Designing an antibody against an MSMEG_0570 family protein

A lone tyrosine at the end of an arginine-rich helix is the most distinctive residue of the site on this target, an MSMEG_0570 family protein from Actinomycetes. The binder is an antibody Fv.

Target sequence: MPEIVFRVRWPDASVQQCYSPSTVVEEFFVPGDSYPVAEFVDRSRTALNQASERVRRIYGFGCAQAAAQLADIEARAKSFEDGRVVVEGFER

Starting design: VH: QVQLVQSGAEVKKPGSSVKVSCKASGYTSSDAAVSWVRQAPGQGLEYLGIIDLEDDYTNYNEKFKGRVTITADKSTSTAYMELSSLRSEDTAVYYCARVEVDDDDDDGPKEVWGQGTMVTVSS VL: DVVMTQSPLSLPVTLGQPASISCRSSQSLLGFLGINFLYWFQQRPGQSPRRLIYEASNRASGVPDRFSGSGSGTDFTLKISRVEAEDVGVYYCMQSINDQKTFGQGTKLEIK

The two are predicted to dock like this:
Amino acid sequence: MPEIVFRVRWPDASVQQCYSPSTVVEEFFVPGDSYPVAEFVDRSRTALNQASERVRRIYGFGCAQAAAQLADIEARAKSFEDGRVVVEGFER
Amino acid sequence: QVQLVQSGAEVKKPGSSVKVSCKASGYTSSDAAVSWVRQAPGQGLEYLGIIDLEDDYTNYNEKFKGRVTITADKSTSTAYMELSSLRSEDTAVYYCARVEVDDDDDDGPKEVWGQGTMVTVSS
Amino acid sequence: DVVMTQSPLSLPVTLGQPASISCRSSQSLLGFLGINFLYWFQQRPGQSPRRLIYEASNRASGVPDRFSGSGSGTDFTLKISRVEAEDVGVYYCMQSINDQKTFGQGTKLEIK
């Protein structure tokens, strides 16, 4: 399972290390770019769902960590009516 | 059409180690994983661990963490399971199982099992 | 640890009659994507296990349509609509909701 972390900066300058169970998340973000909060959430949801599909098909595992990560992203996004999230990069 | 052939039966003494091989023959995909499961005589199935053949990531059953090591040699299409510090309760048939996904496969992931390897631990 | 409990442990069945095997988990197997991480295996006498059902209700390739799986959350059922002689063996449920797979005790199906 080629796990990866994408590090992001929220509009309040806080930093979050976001877990993904697959490097497929690299297809959804450009390092150094920013995204409106709502778009960041949509891209994260799509990326984490796709990453979880491979884990399910190959390992037969439910990926509770990916689900928790998405829930955490969604919860944090509720604090912001607008603004942008910067995807600072990926850590392996 | 993948077939898995495991190494032959082993008789071991307590405290030693055993390494069971699982060779895939036929057409294989690199998008695959191999898991290991054992079955003590007259008992049920017990998961040991899994290896992802794409990146060699491993996951182990916590009960066996520290005693089990799963590896793969992609050049020979062979996976290995090594169990150390053997005890009499480790006497079991050890099975490998391979799951792979083909982009053209509309029947879902295919799962194939090896024939099993009997490991007997006796003092 | 997720504990899997099967019932019955021994299931004598008349040829041609239906059979039903229950599997209950100590935790919900319903995952994030609405998928139940519950699998059924068959082990015929003297053979390796074979996967019958994946994700609670999907038949694996080559499995006859007389086998069906159902259930969600903590309670699951494997049904055989008409038992044939070749169905003799032990049936296991397995959960994989997390990275620690566990099997039920097994149900031995016999023709009476």
């Amino acid at each position: 399972m080629p796990e990866i972390v994408f590090r992001v900066r929220w509009p309040d300058a806080s930093v979050q290390q976001c877990y993904s169970p697959s490097t497929v998340v690299e297809e959804f973000f450009v390092p150094g770019d920013s995204y409106p909060v709502a778009e960041f959430v949509d891209r994260s949801r799509t990326a984490l769902n796709q990453a979880s599909e491979r884990v399910r098909r190959i390992y037969g595992f439910g990926c509770a960590q990916a689900a928790a990560q998405l829930a955490d992203i969604e919860a944090r996004a509720k604090s912001f009516e607008d603004g942008r999230v910067v995807v600072e990069g990926f850590e392996r | 059409q993948v077939q898995l052939v495991q190494s032959g039966a082993e008789v071991k003494k307590p405290g030693s180690s055993v390494k069971v091989s699982c060779k895939a023959s036929g057409y294989t995909s690199s998008d695959a994983a191999v898991s290991w499961v054992r079955q003590a005589p007259g008992q049920g199935l017990e998961y040991l661990g899994i290896i992802d053949l794409e990146d060699d990531y491993t996951n182990y059953n916590e009960k066996f963490k520290g005693r089990v090591t799963i590896t793969a040699d992609k050049s020979t299409s062979t996976a290995y399971m090594e169990l150390s510090s053997l005890r009499s309760e480790d006497t079991a048939v050890y099975y490998c199982a391979r799951v792979e996904v083909d982009d053209d496969d509309d029947d879902g992931p295919k799962e194939v099992w090896g024939q099993g390897t009997m490991v007997t631990v006796s003092s | 640890d997720v504990v899997m409990t099967q019932s019955p442990l021994s299931l004598p069945v008349t040829l041609g009659q239906p059979a039903s095997i229950s599997c209950r988990s100590s935790q919900s197997l319903l995952g994030f994507l609405g998928i139940n991480f519950l699998y059924w295996f068959q082990q015929r006498p003297g053979q390796s296990p074979r996967r019958l059902i994946y994700e609670a209700s999907n038949r694996a390739s080559g499995v006859p349509d007389r086998f069906s799986g159902s259930g969600s959350g903590t309670d699951f059922t494997l049904k055989i609509s008409r038992v044939e002689a070749e169905d003799v063996g032990v049936y296991y449920c397995m959960q994989s909701i997390n990275d620690q797979k566990t099997f039920g005790q097994g149900t031995k199906l016999e023709i009476k």

All structures and changes in binding here are computed predictions, unconfirmed by measurement. H: and L: mark the binder's heavy and light chains, each numbered sequentially, and target residues have no prefix. Each variant makes one swap in the current lead, the best design so far.

1. Problem: Rank L:aspartate 99 to isoleucine, in CDR-L3, against the starting design: which binds more strongly? Solution: The variant is predicted to be far stronger and becomes the current lead. The starting design cannot be placed reliably on the target, so its contacts are unknown. L:Ile99 rests against Tyr59 and Phe61, whose aromatic rings probably suit a hydrophobic neighbour better than a carboxylate that must shed water.

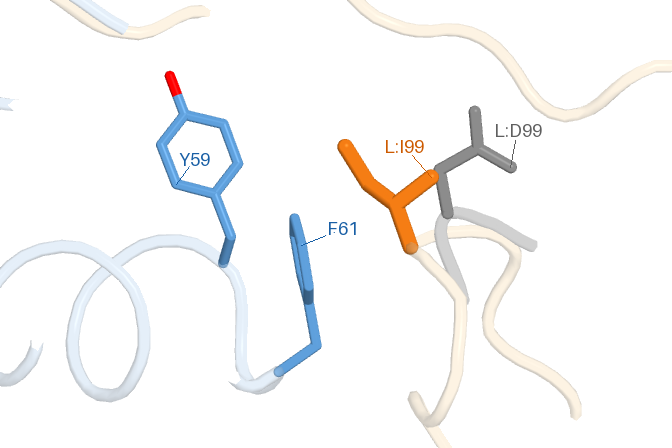
L:aspartate 99 to isoleucine beside Tyr59 and Phe61, with the old binder laid onto the new pose, the old side chain gray, the new one orange and target residues blue. The close-ups each come from a single predicted structure, whose polar contacts are dashed; only those that persist from model to model count as bonds in the text.

2. Problem: Would H:aspartate 31 to glutamine, in CDR-H1, be preferred over the current lead? Solution: No, the lead is predicted to bind better and stays. H:Asp31 lies against Arg54 and forms a salt bridge with it, whereas glutamine offers a hydrogen bond. H:Glu54 picks up a bridge to Arg54, but H:Ala33 leaves Ile58 and L:Phe32 leaves Cys63. The longer side chain may unsettle nearby packing, though these mixed changes give no clear cause.

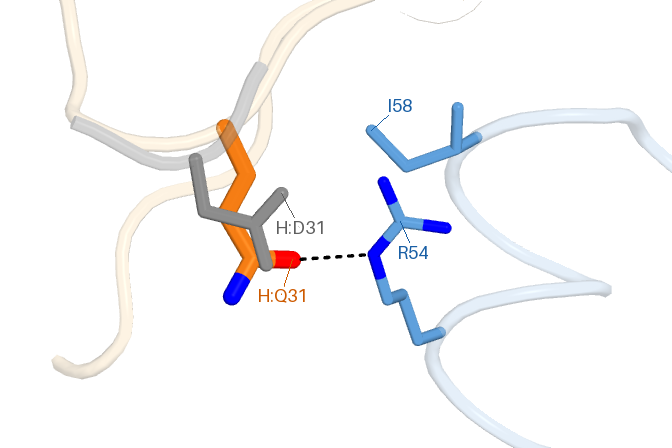
H:aspartate 31 to glutamine, with Arg54 and Ile58.

3. Problem: Does H:alanine 32 to isoleucine, in CDR-H1, make a better or a worse binder? Solution: A far worse one, by prediction, so alanine stays. Alanine only grazes Ile58, and isoleucine finds no lasting contact. Its neighbours shift, with H:Asp31 meeting Ile58 in place of H:Ala33, which suggests that the branched side chain distorts the loop.

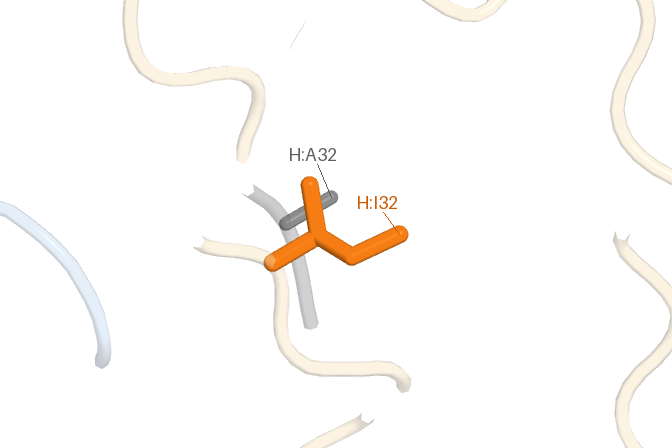
H:alanine 32 to isoleucine, with the old binder laid onto the new pose and no target residue near enough to draw.

4. Problem: Which binds more strongly, the current lead or L:phenylalanine 32 to serine, in CDR-L1? Solution: Neither; they are modelled as about equal, and the lead is kept. The ring covers Gly62, Cys63, Ala64 and Ala67, while serine just brushes Ala67. That broad contact apparently adds little net benefit.

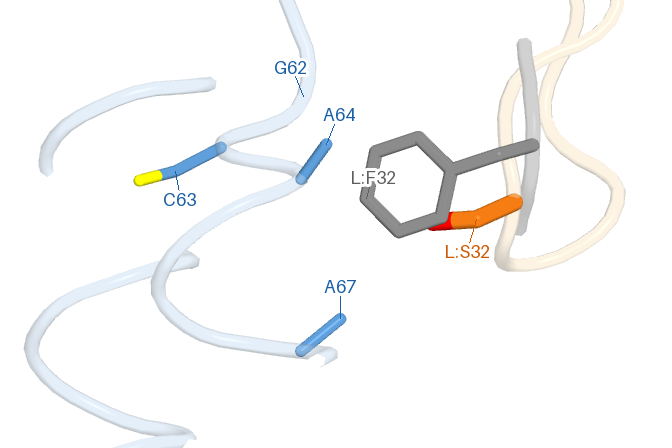
L:phenylalanine 32 to serine, with Gly62, Cys63, Ala64 and Ala67.

5. Problem: Would L:glutamate 55 to tyrosine, in CDR-L2, be preferred for engaging the target? Solution: No, the current lead is expected to bind far better and stays. Glutamate forms a salt bridge with Arg56. Tyrosine leans on that arginine and hydrogen bonds to it, but is neutral. The lost charge pairing probably matters, even though H:Asp105 gains a bridge to Arg57.

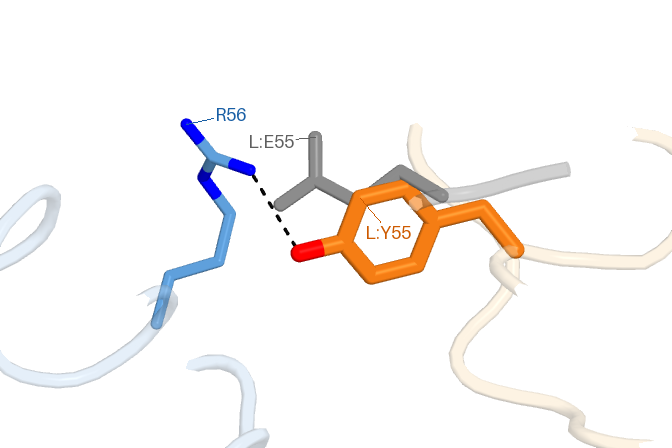
L:glutamate 55 to tyrosine, with Arg56.

6. Problem: Is the binder better or worse with L:phenylalanine 37 to threonine, in CDR-L1? Solution: Better, as computed, and this variant becomes the current lead. Phenylalanine touches Arg56, Gly60, Phe61 and Gly62, and threonine keeps only Phe61. However, L:Ser96 and L:Lys101 gain hydrogen bonds to the Tyr59 backbone. The smaller residue may let CDR-L3 settle against the end of the helix.

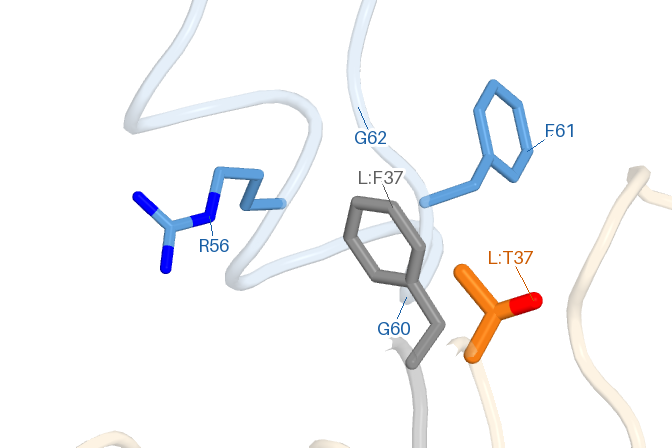
L:phenylalanine 37 to threonine, with Arg56, Gly60, Phe61 and Gly62.

7. Problem: Rank H:aspartate 55 to glutamate, in CDR-H2, against the current lead. Solution: The variant is predicted to bind far more strongly and takes over as lead. Aspartate rests on Met1 and Pro2. Glutamate fits against Pro2, Ser22 and Thr23, hydrogen bonding to Ser22 and to both the side chain and backbone of Thr23. The charge is unchanged, so the extra methylene probably helps by bringing the carboxylate within reach of these donors.

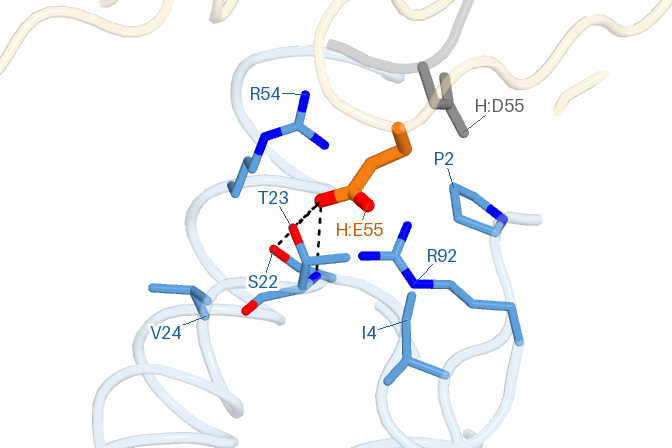
H:aspartate 55 to glutamate, with target residues including Pro2, Ser22, Thr23 and Arg54.

8. Problem: Would H:aspartate 104 to threonine, in CDR-H3, be favored over the current lead? Solution: No; neither is predicted to bind better, so the lead stands. Aspartate only skims Arg57, and threonine has no stable partner. A position at the fringe of the interface seems to have little at stake.

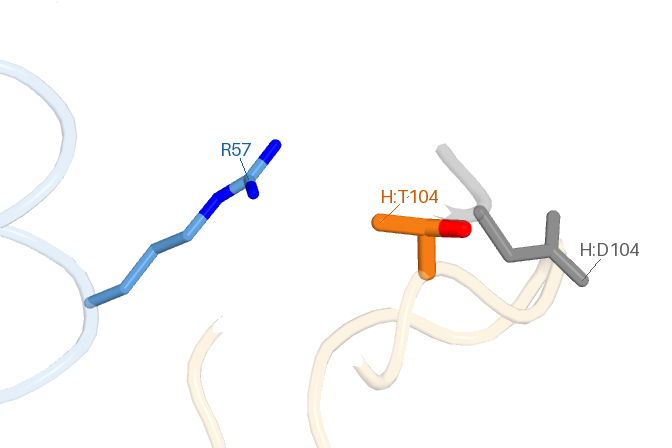
H:aspartate 104 to threonine, with Arg57.

9. Problem: Assess whether H:isoleucine 50 to phenylalanine, in CDR-H2, improves or weakens the binder. Solution: It greatly weakens modelled binding and is dropped. Both side chains sit against Tyr59, but in the variant L:Ile99 loses Phe61. The larger, rigid ring may crowd the tyrosine and disturb the packing next door.

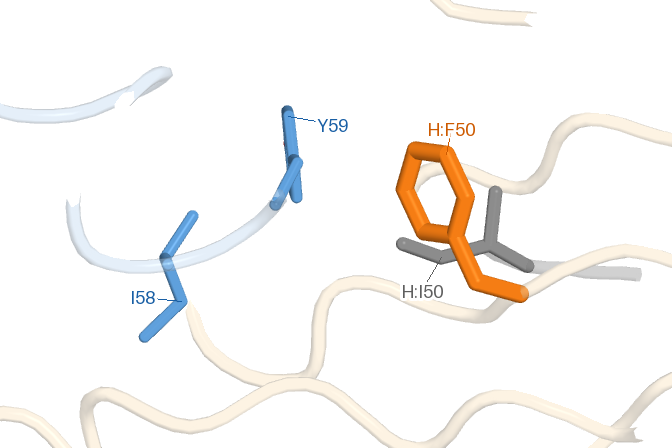
H:isoleucine 50 to phenylalanine, with Ile58 and Tyr59.

10. Problem: Which holds the target more strongly, L:glutamate 55 to aspartate, in CDR-L2, or the current lead? Solution: They look equivalent in the prediction, so glutamate stays. Aspartate preserves the Arg56 salt bridge, although some other contacts lapse, including the hydrogen bond from L:Tyr39 to the Gly60 backbone. Taken with the tyrosine variant, this suggests that charge matters more than length here.

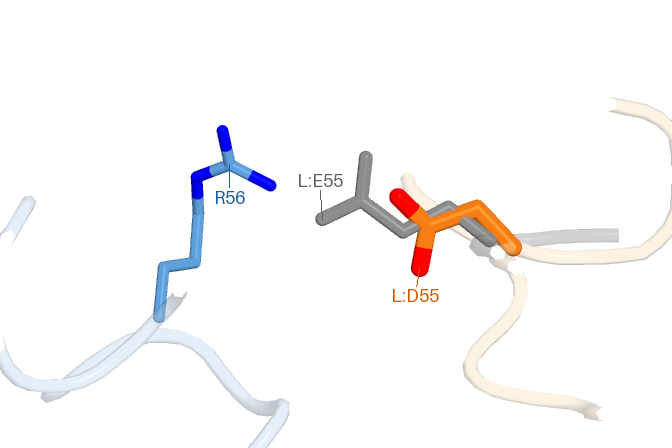
L:glutamate 55 to aspartate, with Arg56.

11. Problem: Would H:glutamate 55 to lysine, in CDR-H2, be the preferred design? Solution: No, the current lead is computed to bind far better and is kept. Lysine still touches Pro2 and hydrogen bonds to Thr23, but loses the bonds to Ser22 and the Thr23 backbone, and now lies against Arg54. Its charged amine cannot accept hydrogen bonds and may repel the arginine, a likely double cost.

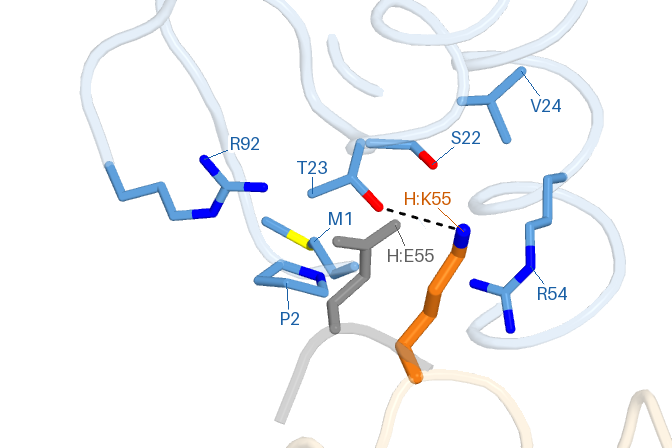
H:glutamate 55 to lysine, with target residues including Pro2, Ser22, Thr23 and Arg54.

12. Problem: Does H:aspartate 31 to serine, in CDR-H1, give a better or a worse binder? Solution: Neither; predicted binding stays comparable, and the lead is unchanged. The salt bridge to Arg54 becomes a hydrogen bond, and H:Glu54 supplies a new bridge. Glutamine makes the same trade yet fares worse, so small size may count for more than charge here.

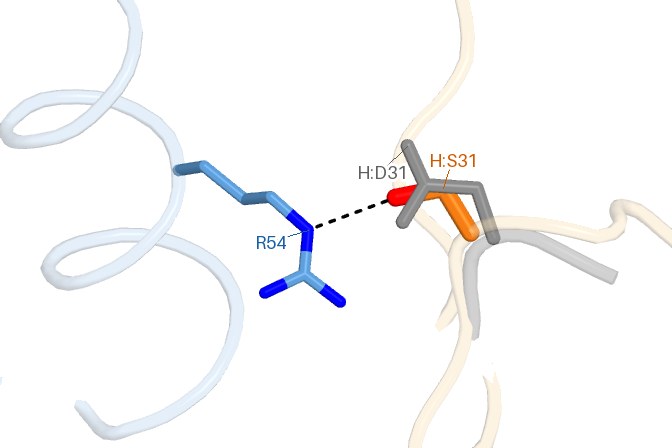
H:aspartate 31 to serine, with Arg54.

13. Problem: How does L:lysine 101 to glycine, in CDR-L3, rank against the current lead? Solution: The lead is predicted to bind more strongly and stays. Lysine donates a hydrogen bond to the Tyr59 backbone, while glycine makes no persistent contact. L:Ser96 also loses its bond to that backbone, and L:Ile99 leaves Phe61. Glycine's flexibility may loosen the whole loop.

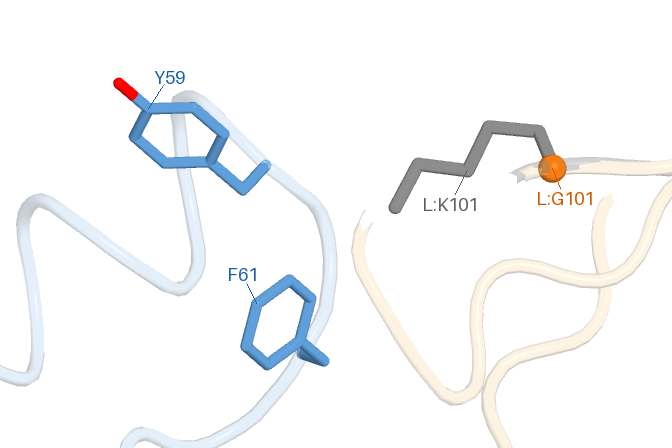
L:lysine 101 to glycine, with Tyr59 and Phe61.

14. Problem: Would H:tyrosine 57 to methionine, in CDR-H2, be chosen over the current lead? Solution: No, the lead is expected to bind far better and remains. The binder's tyrosine hydrogen bonds to the Met1 backbone and nestles against Met1, Pro2 and Tyr59. Methionine retains only Pro2, probably because a flexible thioether replaces neither the flat ring nor its hydroxyl.

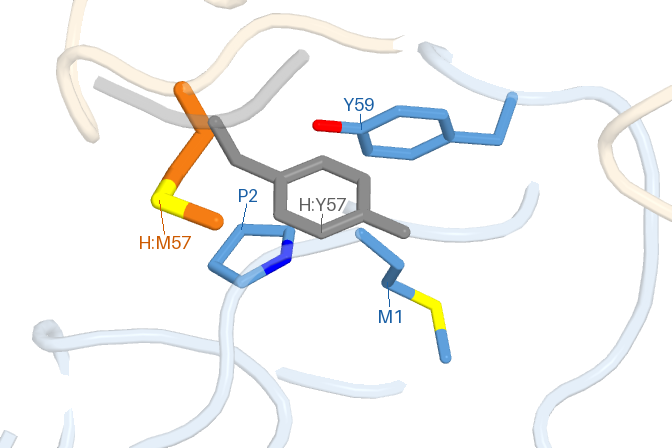
H:tyrosine 57 to methionine, with Met1, Pro2 and Tyr59.

15. Problem: Does L:phenylalanine 32 to threonine, in CDR-L1, help or harm the binder? Solution: Neither; computed binding is about the same, so phenylalanine stays. In the current lead the ring meets Ala64 and Ala67, whereas threonine meets Gly62 and Ala64. As with serine, this patch of small target residues seems not to need an aromatic partner.

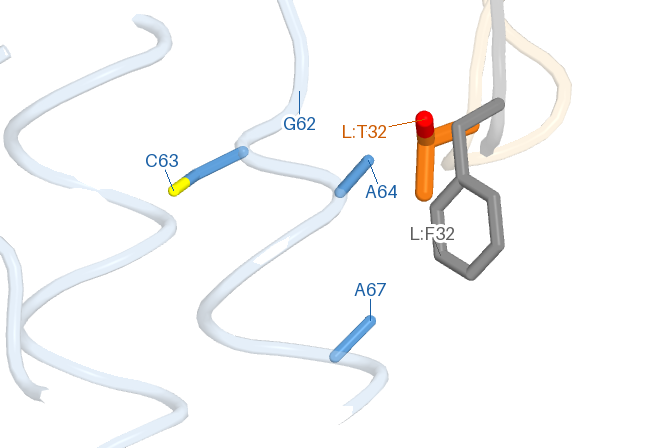
L:phenylalanine 32 to threonine, with Gly62, Cys63, Ala64 and Ala67.

16. Problem: Rank H:aspartate 52 to tyrosine, in CDR-H2, against the current lead. Solution: The lead is predicted to be far stronger and is retained. Aspartate forms a salt bridge with Arg54 and both touches and hydrogen bonds to Tyr59. The variant has no dependable pose, so its contacts cannot be read. Lost charge and added bulk are both plausible causes.

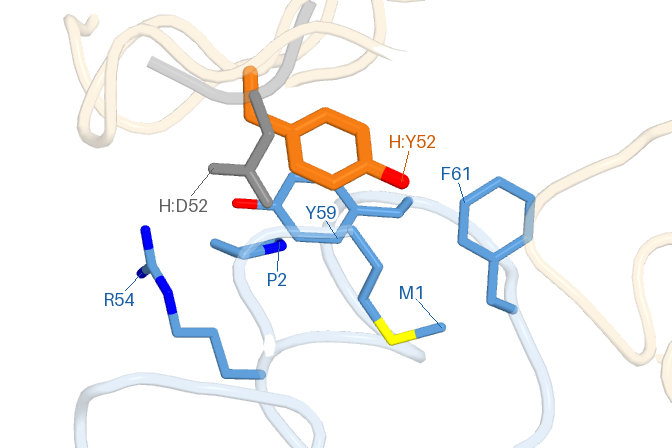
H:aspartate 52 to tyrosine, with Met1, Pro2, Arg54, Tyr59 and Phe61.

17. Problem: Would H:aspartate 52 to valine, in CDR-H2, be preferred for engaging the target? Solution: No, the current lead is modelled to bind far better and stays. Valine still touches Tyr59 but makes neither of aspartate's polar contacts. H:Glu55 takes over the bonds to Arg54 and Tyr59, giving up Ser22 and the Thr23 backbone. Since a compact replacement also fares badly, the carboxylate itself probably matters.

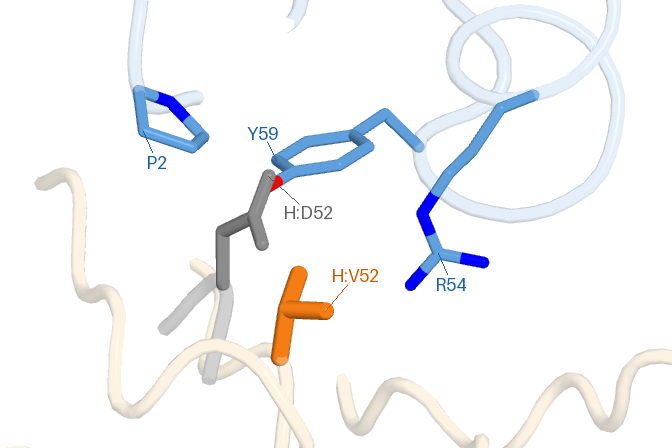
H:aspartate 52 to valine, with Pro2, Arg54 and Tyr59.

The best design overall is variant 7, which carries L:aspartate 99 to isoleucine, L:phenylalanine 37 to threonine and H:aspartate 55 to glutamate. Its interface is confidently modelled, and it is predicted to bind far better than the starting design.

Final design: VH: QVQLVQSGAEVKKPGSSVKVSCKASGYTSSDAAVSWVRQAPGQGLEYLGIIDLEEDYTNYNEKFKGRVTITADKSTSTAYMELSSLRSEDTAVYYCARVEVDDDDDDGPKEVWGQGTMVTVSS VL: DVVMTQSPLSLPVTLGQPASISCRSSQSLLGFLGINTLYWFQQRPGQSPRRLIYEASNRASGVPDRFSGSGSGTDFTLKISRVEAEDVGVYYCMQSINIQKTFGQGTKLEIK

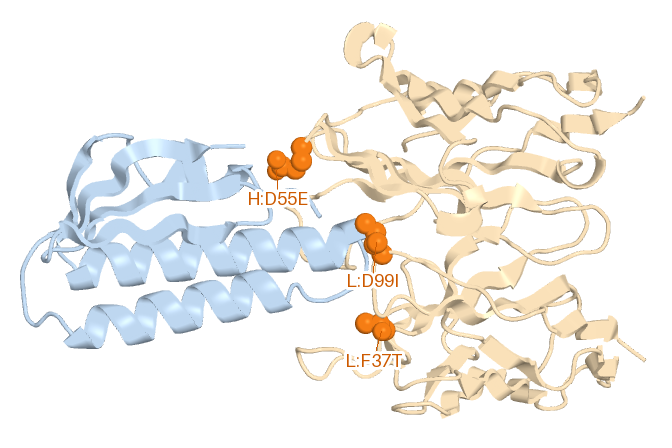
The whole final complex, with the target pale blue, the binder pale orange and the side chains that differ from the start as orange spheres.

The predictions favor a binder that surrounds Tyr59 without crowding it. That means aliphatic side chains at H:Ile50 and L:Ile99, a tyrosine at H:57 that also reaches Met1 and Pro2, and a small residue such as L:Thr37 beside Phe61. L:Ser96 and L:Lys101 add hydrogen bonds to the Tyr59 backbone.

They also favor well-placed acids: H:Asp52 for Arg54 and Tyr59, the longer H:Glu55 for Ser22 and Thr23, and either glutamate or aspartate at L:55 for Arg56. There is more freedom at L:32, H:31 and H:104, where the small polar replacements tried make little difference. The predictions argue against removing the key acids, adding bulk at H:32 or H:50, and placing glutamine at H:31, methionine at H:57 or glycine at L:101.